# Side-chain edits in a minibinder against a UPF0102 protein

Target, UPF0102 protein SAMN05421659_11636 from Bacillota: MALNKRVIGAIWEQAAINYLKNIGYEILETNYRCRIGEIDIIAKDEEYFVFIEVKYRKTSFMGDPFDAINSKKQNTIRKTASYYLLCHNLGENTPCRFDAVGILGITITLIKDAF

Starting minibinder, 94 residues: SKEKKFLEAEPKKLKKLSDDTVEVSVIAILRDENGKELERKTSNIILKRKKGEEIYKGTLVFAGKIRKVTAAIDKDDNELLVLIPPNVLIFKLN

In silico complex, binder last:
């Protein structure tokens, strides 16, 4: 059911947010949206502005959570990130990174520099 | 002091009190960054949702902190997912 999936996704997104905080990320924004696209989590990891995609799979039978980020989605995230930096008066040389958080069952895995 | 401590939680028991109120029993464990157990307690959490909403809310008081707890029913698997950050616990519904 689509409505219930959105609620369940919000639970897991919050779990990812708290995981990132526990490992030292500073959460700047969640569910950032603009006309270009959406970014699940925007955070700071030391000097890096980090743009984070969260993917959830209940079981491995449904596929690897990291297999779902196709090149079109990646490009949209990159463009959305560029817009975010511009809006905050941050230049092209701002250190930034694109991470992915995959959740399989209850296991949370972070891939830094995922795309 | 400023040493990092980590909350773990394990599911124990679920009791349905009404359509919009459940009680969950959990084992809460506090560990240091080396994995050493600092404190352990079995706690009961009352989770309530407003009429027409899907999110249940409650609190866990453990290790000197009041912690927000949220939950939702996963209708596809008939389970209650309980978030005690950063832990997600799963309780089977019957």
């Amino acid at each position: 059911m689509a409505l219930n999936k959105r609620v369940i996704g919000a639970i897991w997104e919050q779990a990812a947010i708290n995981y990132l905080k526990n490992i030292g990320y500073e959460i700047l924004e969640t569910n950032y949206r603009c006309r270009i696209g959406e970014i699940d989590i925007i955070a700071k990891d030391e000097e890096y502005f980090v743009f984070i995609e969260v993917k959830y799979r209940k079981t491995s039978f449904m596929g690897d959570p990291f297999d779902a980020i196709n090149s079109k989605k990646q490009n949209t995230i990159r463009k959305t990130a560029s817009y975010y930096l511009l809006c905050h008066n941050l230049g092209e040389n701002t250190p930034c990174r694109f991470d992915a958080v995959g959740i399989l069952g209850i296991t949370i895995t972070l891939i830094k520099d995922a795309f | 002091s400023k040493e990092k401590k980590f909350l773990e939680a394990e599911p124990k028991k679920l009791k349905k009190l009404s359509d919009d109120t459940v009680e969950v029993s959990v084992i809460a464990i506090l560990r240091d960054e080396n994995g050493k157990e600092l404190e352990r307690k079995t706690s009961n959490i009352i989770l309530k949702r407003k009429k027409g909403e899907e999110i249940y809310k409650g609190t866990l008081v453990f290790a000197g902190k009041i912690r927000k707890v949220t939950a939702a029913i996963d209708k596809d698997d008939n389970e209650l997912l309980v978030l005690i950050p950063p832990n997600v616990l799963i309780f089977k519904l019957n």

The site follows the target's N-terminal helix, from around N4 past I8, I11 and W12 to N22 and I23, and includes loop residues K58 and I106. The binder meets it mainly with strands 5 to 7 and nearby loops. All structures and binding effects here are computed rather than measured, and only experiments could confirm them.

Each round edits the binder and compares the result with the reference, the best design up to that point.

## Round 1: K4R

K4R leaves predicted binding essentially unchanged, and the starting design remains the reference. In its binder loop, K4 hydrogen-bonds to the backbone of target N22, whereas arginine only grazes target N22 and I23. That bond appears dispensable here.

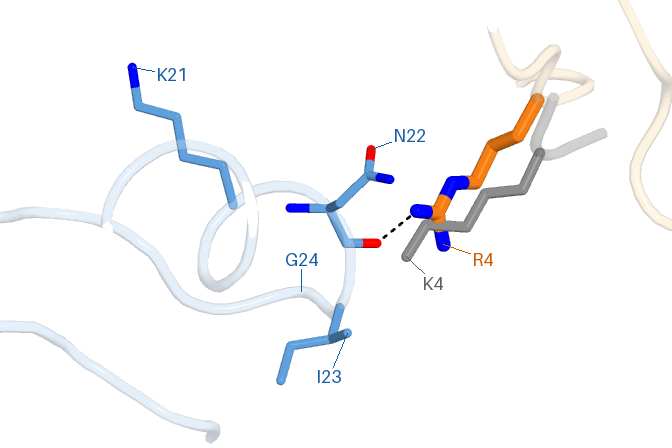
Binder K4R near target N22 and I23, with the old side chain gray, the new one orange and target residues blue. Only one of the repeated predictions is pictured each time, with dashes for its possible hydrogen bonds; the discussion ignores those that don't recur across predictions.

## Round 2: K75R, E79L and L81Y

With K75R, E79L and L81Y, the modelled interface deteriorates sharply. In the reference, binder loop residue K75 contacts target N4, while on strand 6 E79 forms a salt bridge with target K58 and L81 packs against target I8 and W12. The variant cannot be placed confidently and is discarded. Losing the charge pair or crowding position 81 could each contribute.

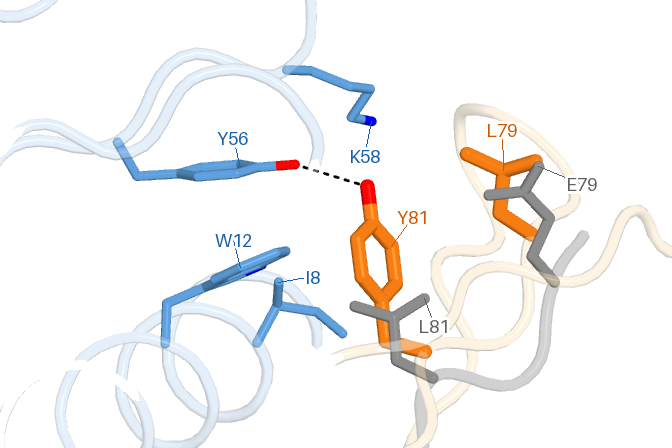
Binder L81Y and E79L with target I8, W12, Y56 and K58.

## Round 3: A71Q and L81Q

A71Q and L81Q are predicted to impair binding severely and are not kept. Binder A71, on strand 5, originally just brushes target I11, and the variant yields no reliable arrangement. Polar glutamine plausibly suits the nonpolar target I8 and W12 less well than leucine, though the edits are not separated.

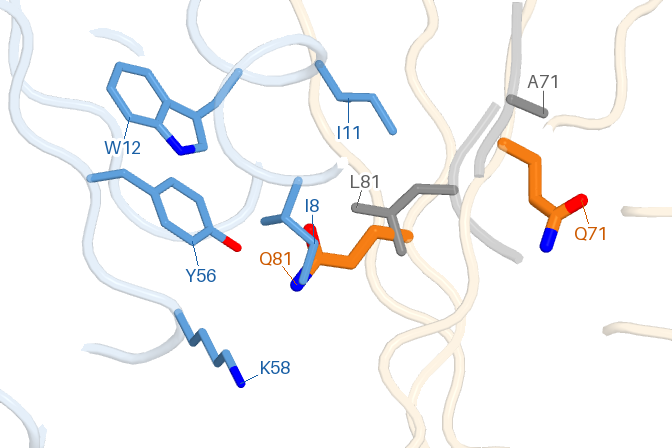
Binder L81Q and A71Q with target I8, I11 and W12.

## Round 4: P85D

P85D improves the modelled interface and becomes the reference. The binder's loop proline packs against target N18; aspartate keeps that contact and adds a hydrogen bond to target N22. Binder I55 also gains packing against target I11. The likely advantage is that a carboxylate can accept a hydrogen bond at this polar stretch of helix, which proline's ring cannot.

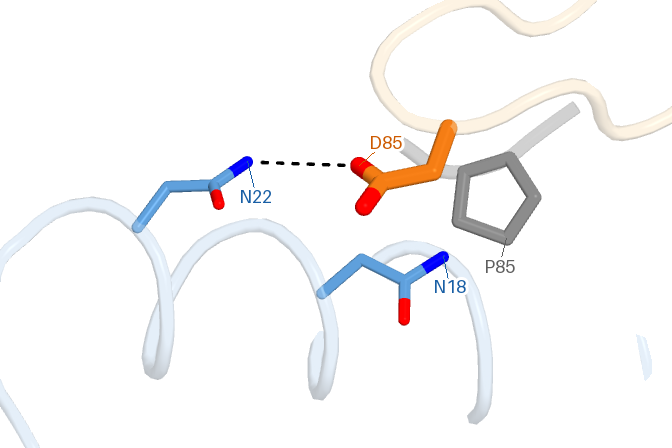
Binder P85D beside target N18 and N22.

## Round 5: D76E and L89A

Together, D76E and L89A are predicted to improve binding, and both are carried forward. Binder loop residue D76 forms a salt bridge with target K5, but glutamate only skims target N4 and K5. Position 89, on strand 7, has no persistent target contact either way.

Elsewhere, binder K4 and F6 gain packing against target I23, and P86 against target N18, while binder I55 and L81 lose target I11. A small shift in seating may be responsible, since the edited residues' own contacts do not explain the gain.

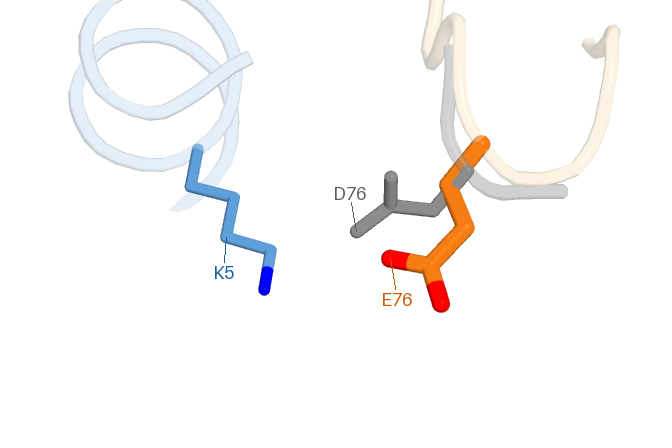
Binder D76E near target K5.

## Round 6: L81F and L83Y

The modelled interface deteriorates greatly under L81F and L83Y, which are dropped. These strand 6 leucines lie against the target helix, binder L81 at I8 and W12 and binder L83 at Q14 and A15. With both aromatic, no confident complex emerges, perhaps because rigid rings fit poorly between strand and helix.

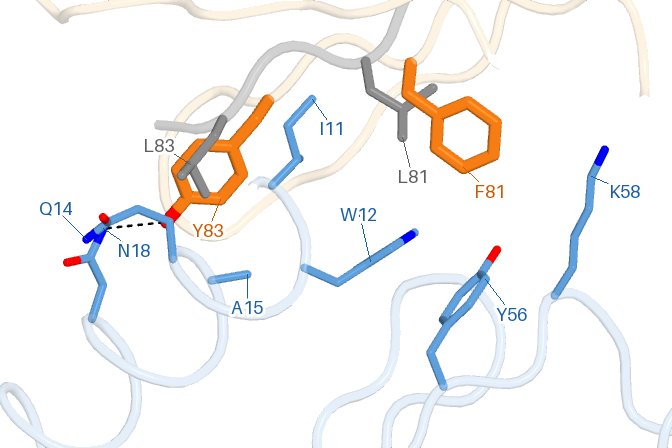
Binder L83Y and L81F with target I11, W12, Q14 and A15.

## Round 7: A72E

A72E is predicted to impair binding heavily, so alanine stays. Binder A72, on strand 5, packs against target I11, and the glutamate variant has no dependable placement. A larger, charged group probably fares badly against this hydrophobic surface, where it would shed water without a compensating partner.

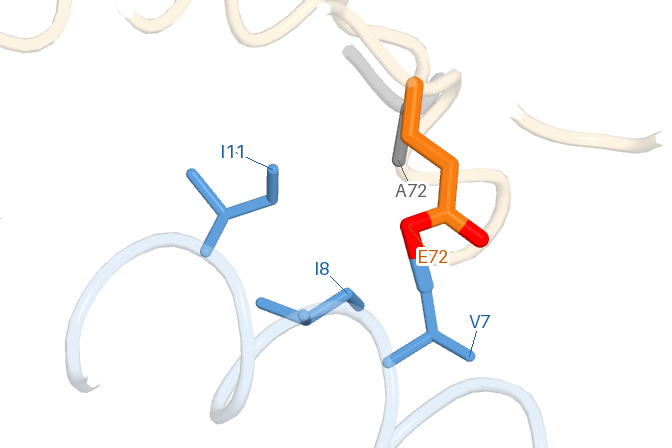
Binder A72E with target V7, I8 and I11.

## Round 8: I73V and L81Y

I73V with L81Y makes the modelled interface deteriorate markedly, and the reference stands. On binder strand 5, valine preserves I73's backbone hydrogen bond to target N4. Tyrosine still packs against target I8 and W12 and adds a hydrogen bond to target K58. Binder D74 gains a salt bridge to that lysine, while binder E54 loses its hydrogen bond to target N4. New polar contacts evidently do not guarantee a better prediction.

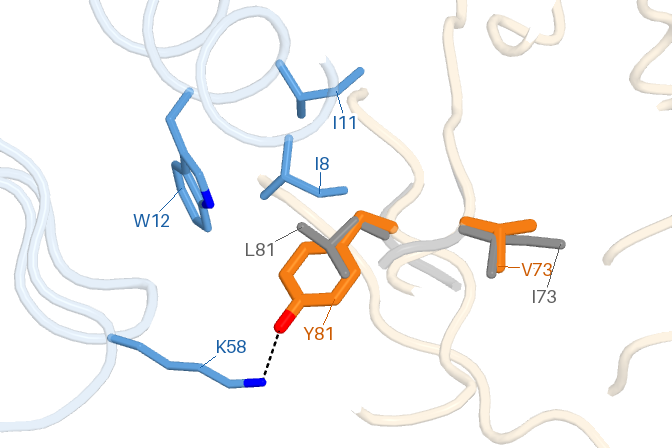
Binder L81Y and I73V with target I8, I11, W12 and K58.

## Round 9: A72V and L81I

A72V and L81I are predicted to impair binding and are set aside. Binder V72 extends alanine's packing from target I11 to V7 and I8, but binder I81 keeps W12 and loses I8. Binder K4 and F6 also lose packing against target I23, and binder K75 its backbone bond to target N4. Either edit might disturb the fit along the helix.

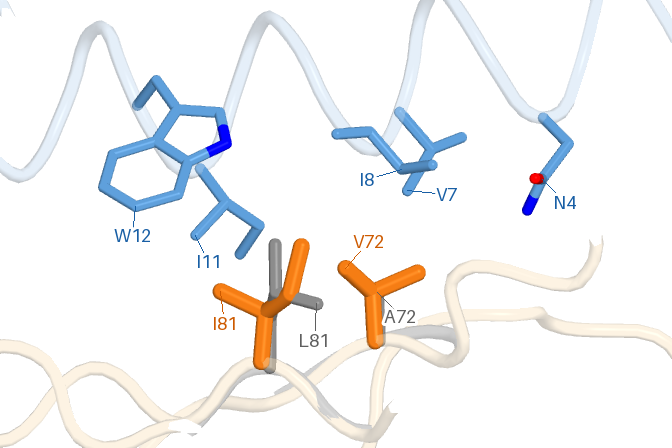
Binder A72V and L81I with target V7, I8, I11 and W12.

## Round 10: L81V

The modelled interface deteriorates with L81V, which is not retained. Valine touches target W12 but no longer I8, and binder D85 loses its bond to target N22. As with isoleucine, branching next to the backbone seems to deny the side chain leucine's reach across both residues.

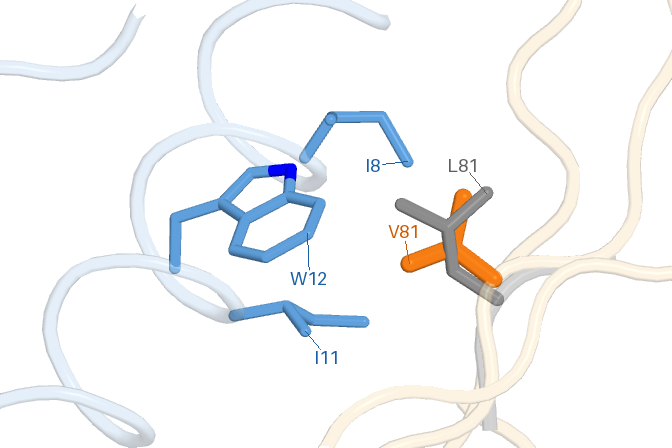
Binder L81V with target I8, I11 and W12.

## Round 11: L81F

On its own, L81F is predicted to impair binding severely, and leucine stays. Phenylalanine still packs against target I8 and W12. Binder K5 gains a backbone bond to target N22, but binder D85 loses its bond there and binder D77 stops packing against target K58. The ring may displace the binder, suggesting that position 81 needs the right shape as well as hydrophobicity.

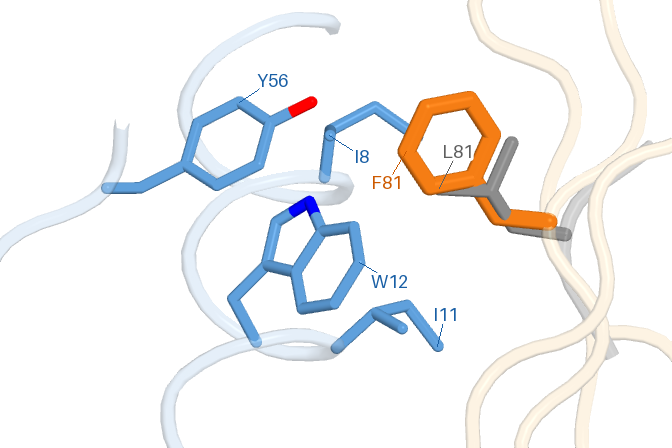
Binder L81F with target I8, I11, W12 and Y56.

## Round 12: K4A, I73V and E79F

Combining K4A, I73V and E79F causes a large deterioration in the modelled interface, and none is kept. Binder K4 packs against target I23 and bonds to its backbone, whereas alanine merely grazes target N22. Binder V73 retains the backbone bond to target N4. Binder F79 replaces the salt bridge to target K58 with no lasting contact, and binder D85 loses its bond to target N22. No single edit can be blamed from this round.

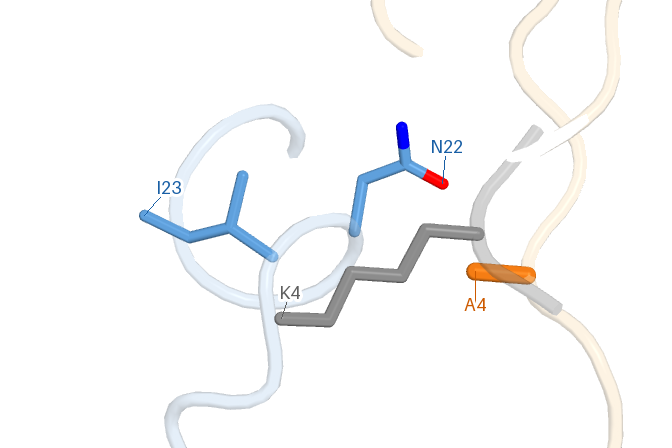
Binder K4A near target N22 and I23.

## Round 13: E79F

E79F alone is predicted to impair binding strongly and is rejected. The ring packs against target K58 but cannot form glutamate's salt bridge. Binder D85 trades its bond to target N22 for one to N18, binder F6 loses target I23, and binder I90 gains target W12. Every variant lacking E79 so far fares very poorly, which suggests that the negative charge matters.

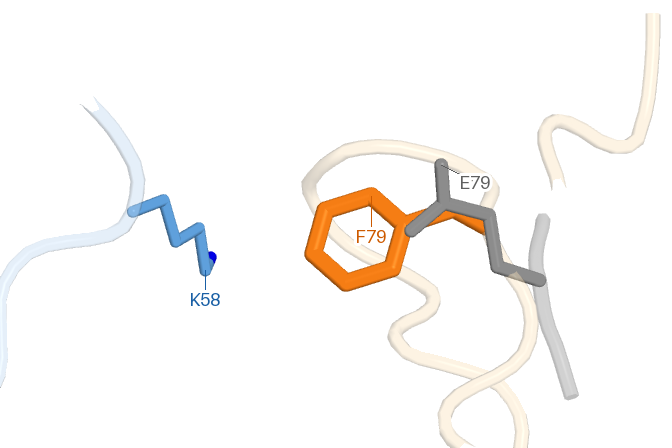
Binder E79F beside target K58.

## Round 14: E54D and V88I

With E54D and V88I, the modelled interface deteriorates, so the reference holds. In its binder loop, the shorter D54 keeps target V7 but loses glutamate's hydrogen bond and packing with target N4. On strand 7, binder I88 extends valine's contact with target W12 to A15 and I106. Binder D85 again loses its bond to target N22. The added packing may fail to offset the lost bonds, or may itself crowd the site.

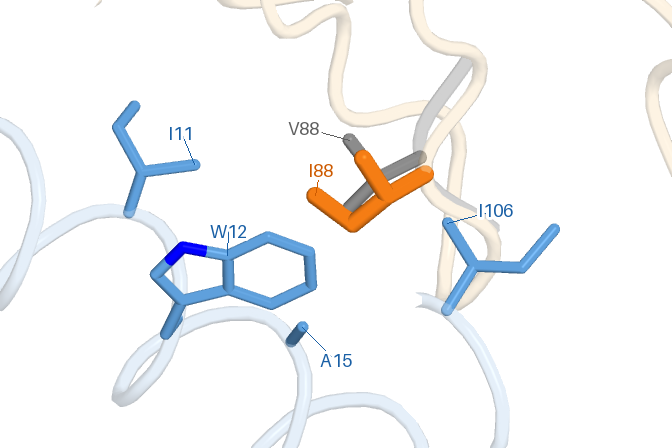
Binder V88I with target I11, W12, A15 and I106.

## Round 15: L83M

L83M is predicted to impair binding and is not adopted. Methionine packs against target Q14 and A15 as leucine does, yet binder F6 loses target I23 and binder D85 its bond to target N22. Leucine's compact, branched shape may seat the helix better than a longer, flexible chain.

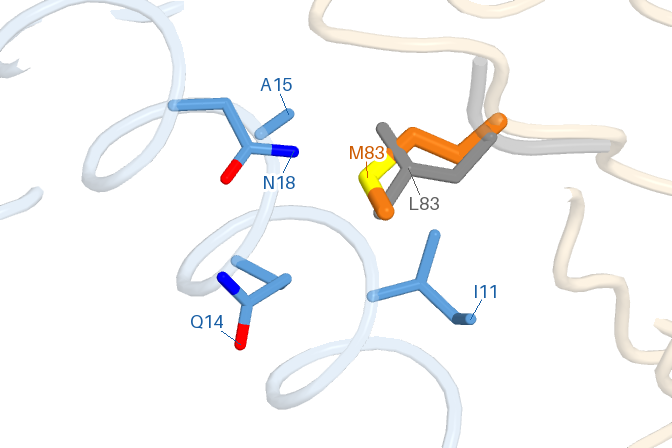
Binder L83M with target I11, Q14, A15 and N18.

## Round 16: L83F

Under L83F the modelled interface deteriorates drastically, and leucine is retained. Leucine's packing against target Q14 and A15 gives way to a complex too uncertain to interpret. Alongside the methionine and tyrosine variants, this suggests little room for a longer or bulkier side chain.

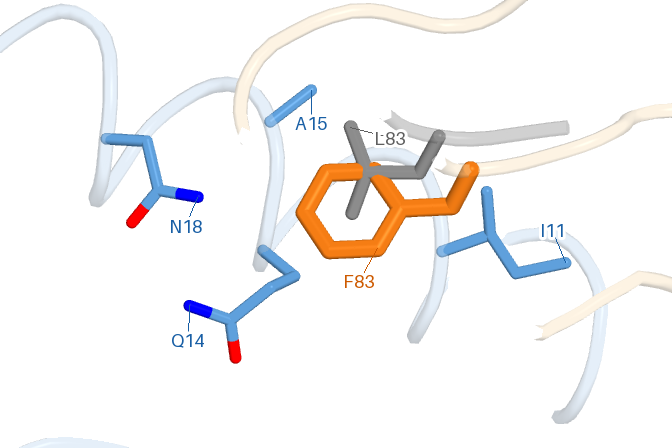
Binder L83F with target I11, Q14, A15 and N18.

## Round 17: K4R, E10K and P86A

K4R, E10K and P86A are predicted to improve binding greatly, and all enter the reference. Binder R4 keeps lysine's packing and hydrogen bond with target I23. Position 10, on strand 1, has no sustained target contact before or after. Binder loop residue A86 packs against target N18 and Y19 as proline does, while neighboring binder D85 gains a backbone hydrogen bond to target N18.

Removing proline may free the loop to make that bond. K4R alone was neutral in the starting design, but no variant isolates these edits in the present background.

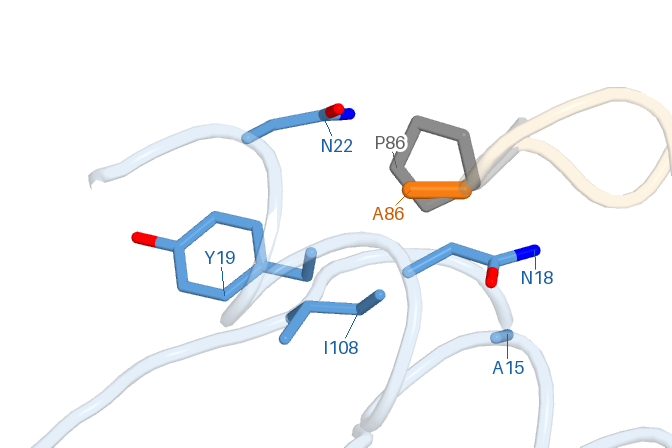
Binder P86A with target A15, N18, Y19 and N22.

## Round 18: A9V, T21I and K75E

A9V, T21I and K75E leave the modelled interface about as good as before and are not carried forward. Binder positions 9 and 21, on strands 1 and 2, make no regular target contact with either side chain. Binder E75 gives up lysine's packing and backbone bond with target N4 and only brushes target M1, A2 and L3. Binder F6 also loses target I23. These contacts seem expendable, unless the other edits compensate.

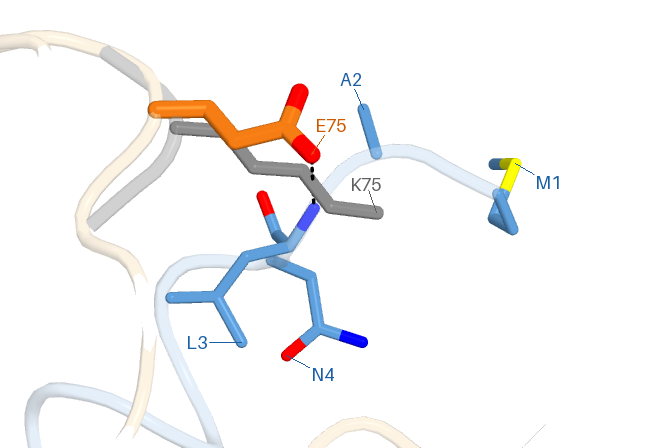
Binder K75E near target M1, A2, L3 and N4.

## Round 19: V88Y

V88Y is predicted to impair binding substantially and is discarded. Tyrosine reaches beyond target W12 to A15 and I106, and other contacts appear, including a salt bridge from binder E76 to target K5. However, binder A72 loses target I11, L81 loses target I8, and D85 loses its bond to target N22. As with isoleucine, wider contact accompanies a poorer result, possibly because the bulk pushes the binder out of position.

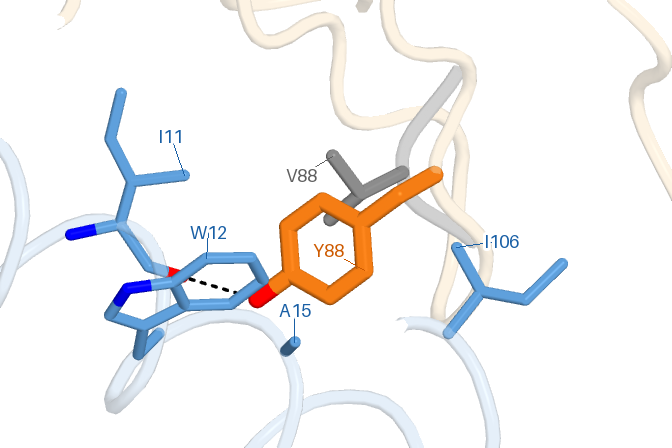
Binder V88Y with target I11, W12, A15 and I106.

## The final design

The best design comes from round 17 and carries K4R, E10K, D76E, P85D, P86A and L89A. Its complex is modelled with confidence, and its predicted binding is far better than that of the start.

Final minibinder: SKERKFLEAKPKKLKKLSDDTVEVSVIAILRDENGKELERKTSNIILKRKKGEEIYKGTLVFAGKIRKVTAAIDKEDNELLVLIDANVAIFKLN

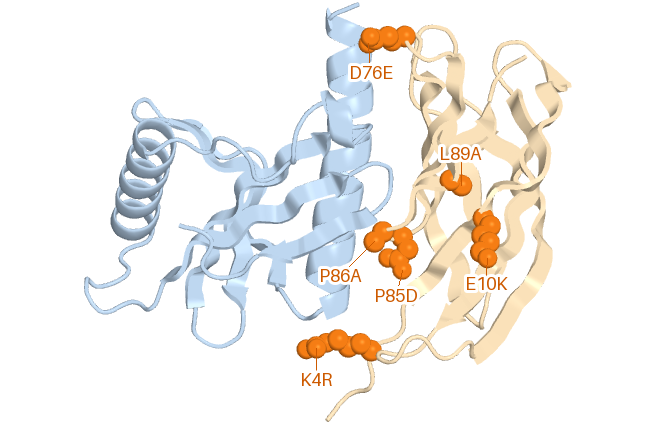
The whole final complex, with the target pale blue, the binder pale orange and side chains that differ from the start as orange spheres.

## What the target wants from a binder

At the center, the predictions favor modest aliphatic side chains: binder A72 against target I11, L81 across target I8 and W12, L83 against target Q14 and A15, and V88 against target W12. Binder I90 extends this surface to target I106.

Around it, they favor well-placed polar groups. Binder E79 supplies a negative charge to target K58, alongside binder D77. Binder D85 bonds to target N22 and, in the design with A86 beside it, to N18; the N22 bond disappears in many poorer variants. Binder R4 and F6 cover target I23. At the helix's other end, binder E54 and the backbones of I73 and K75 bond to target N4, although the K75 contact appears optional.

The predictions argue against aromatic rings at binder positions 81, 83 and 88, valine at 81, methionine at 83, glutamate at 72 and loss of the acid at 79. They favor preserving the fit along the whole helix over adding contacts at any one spot.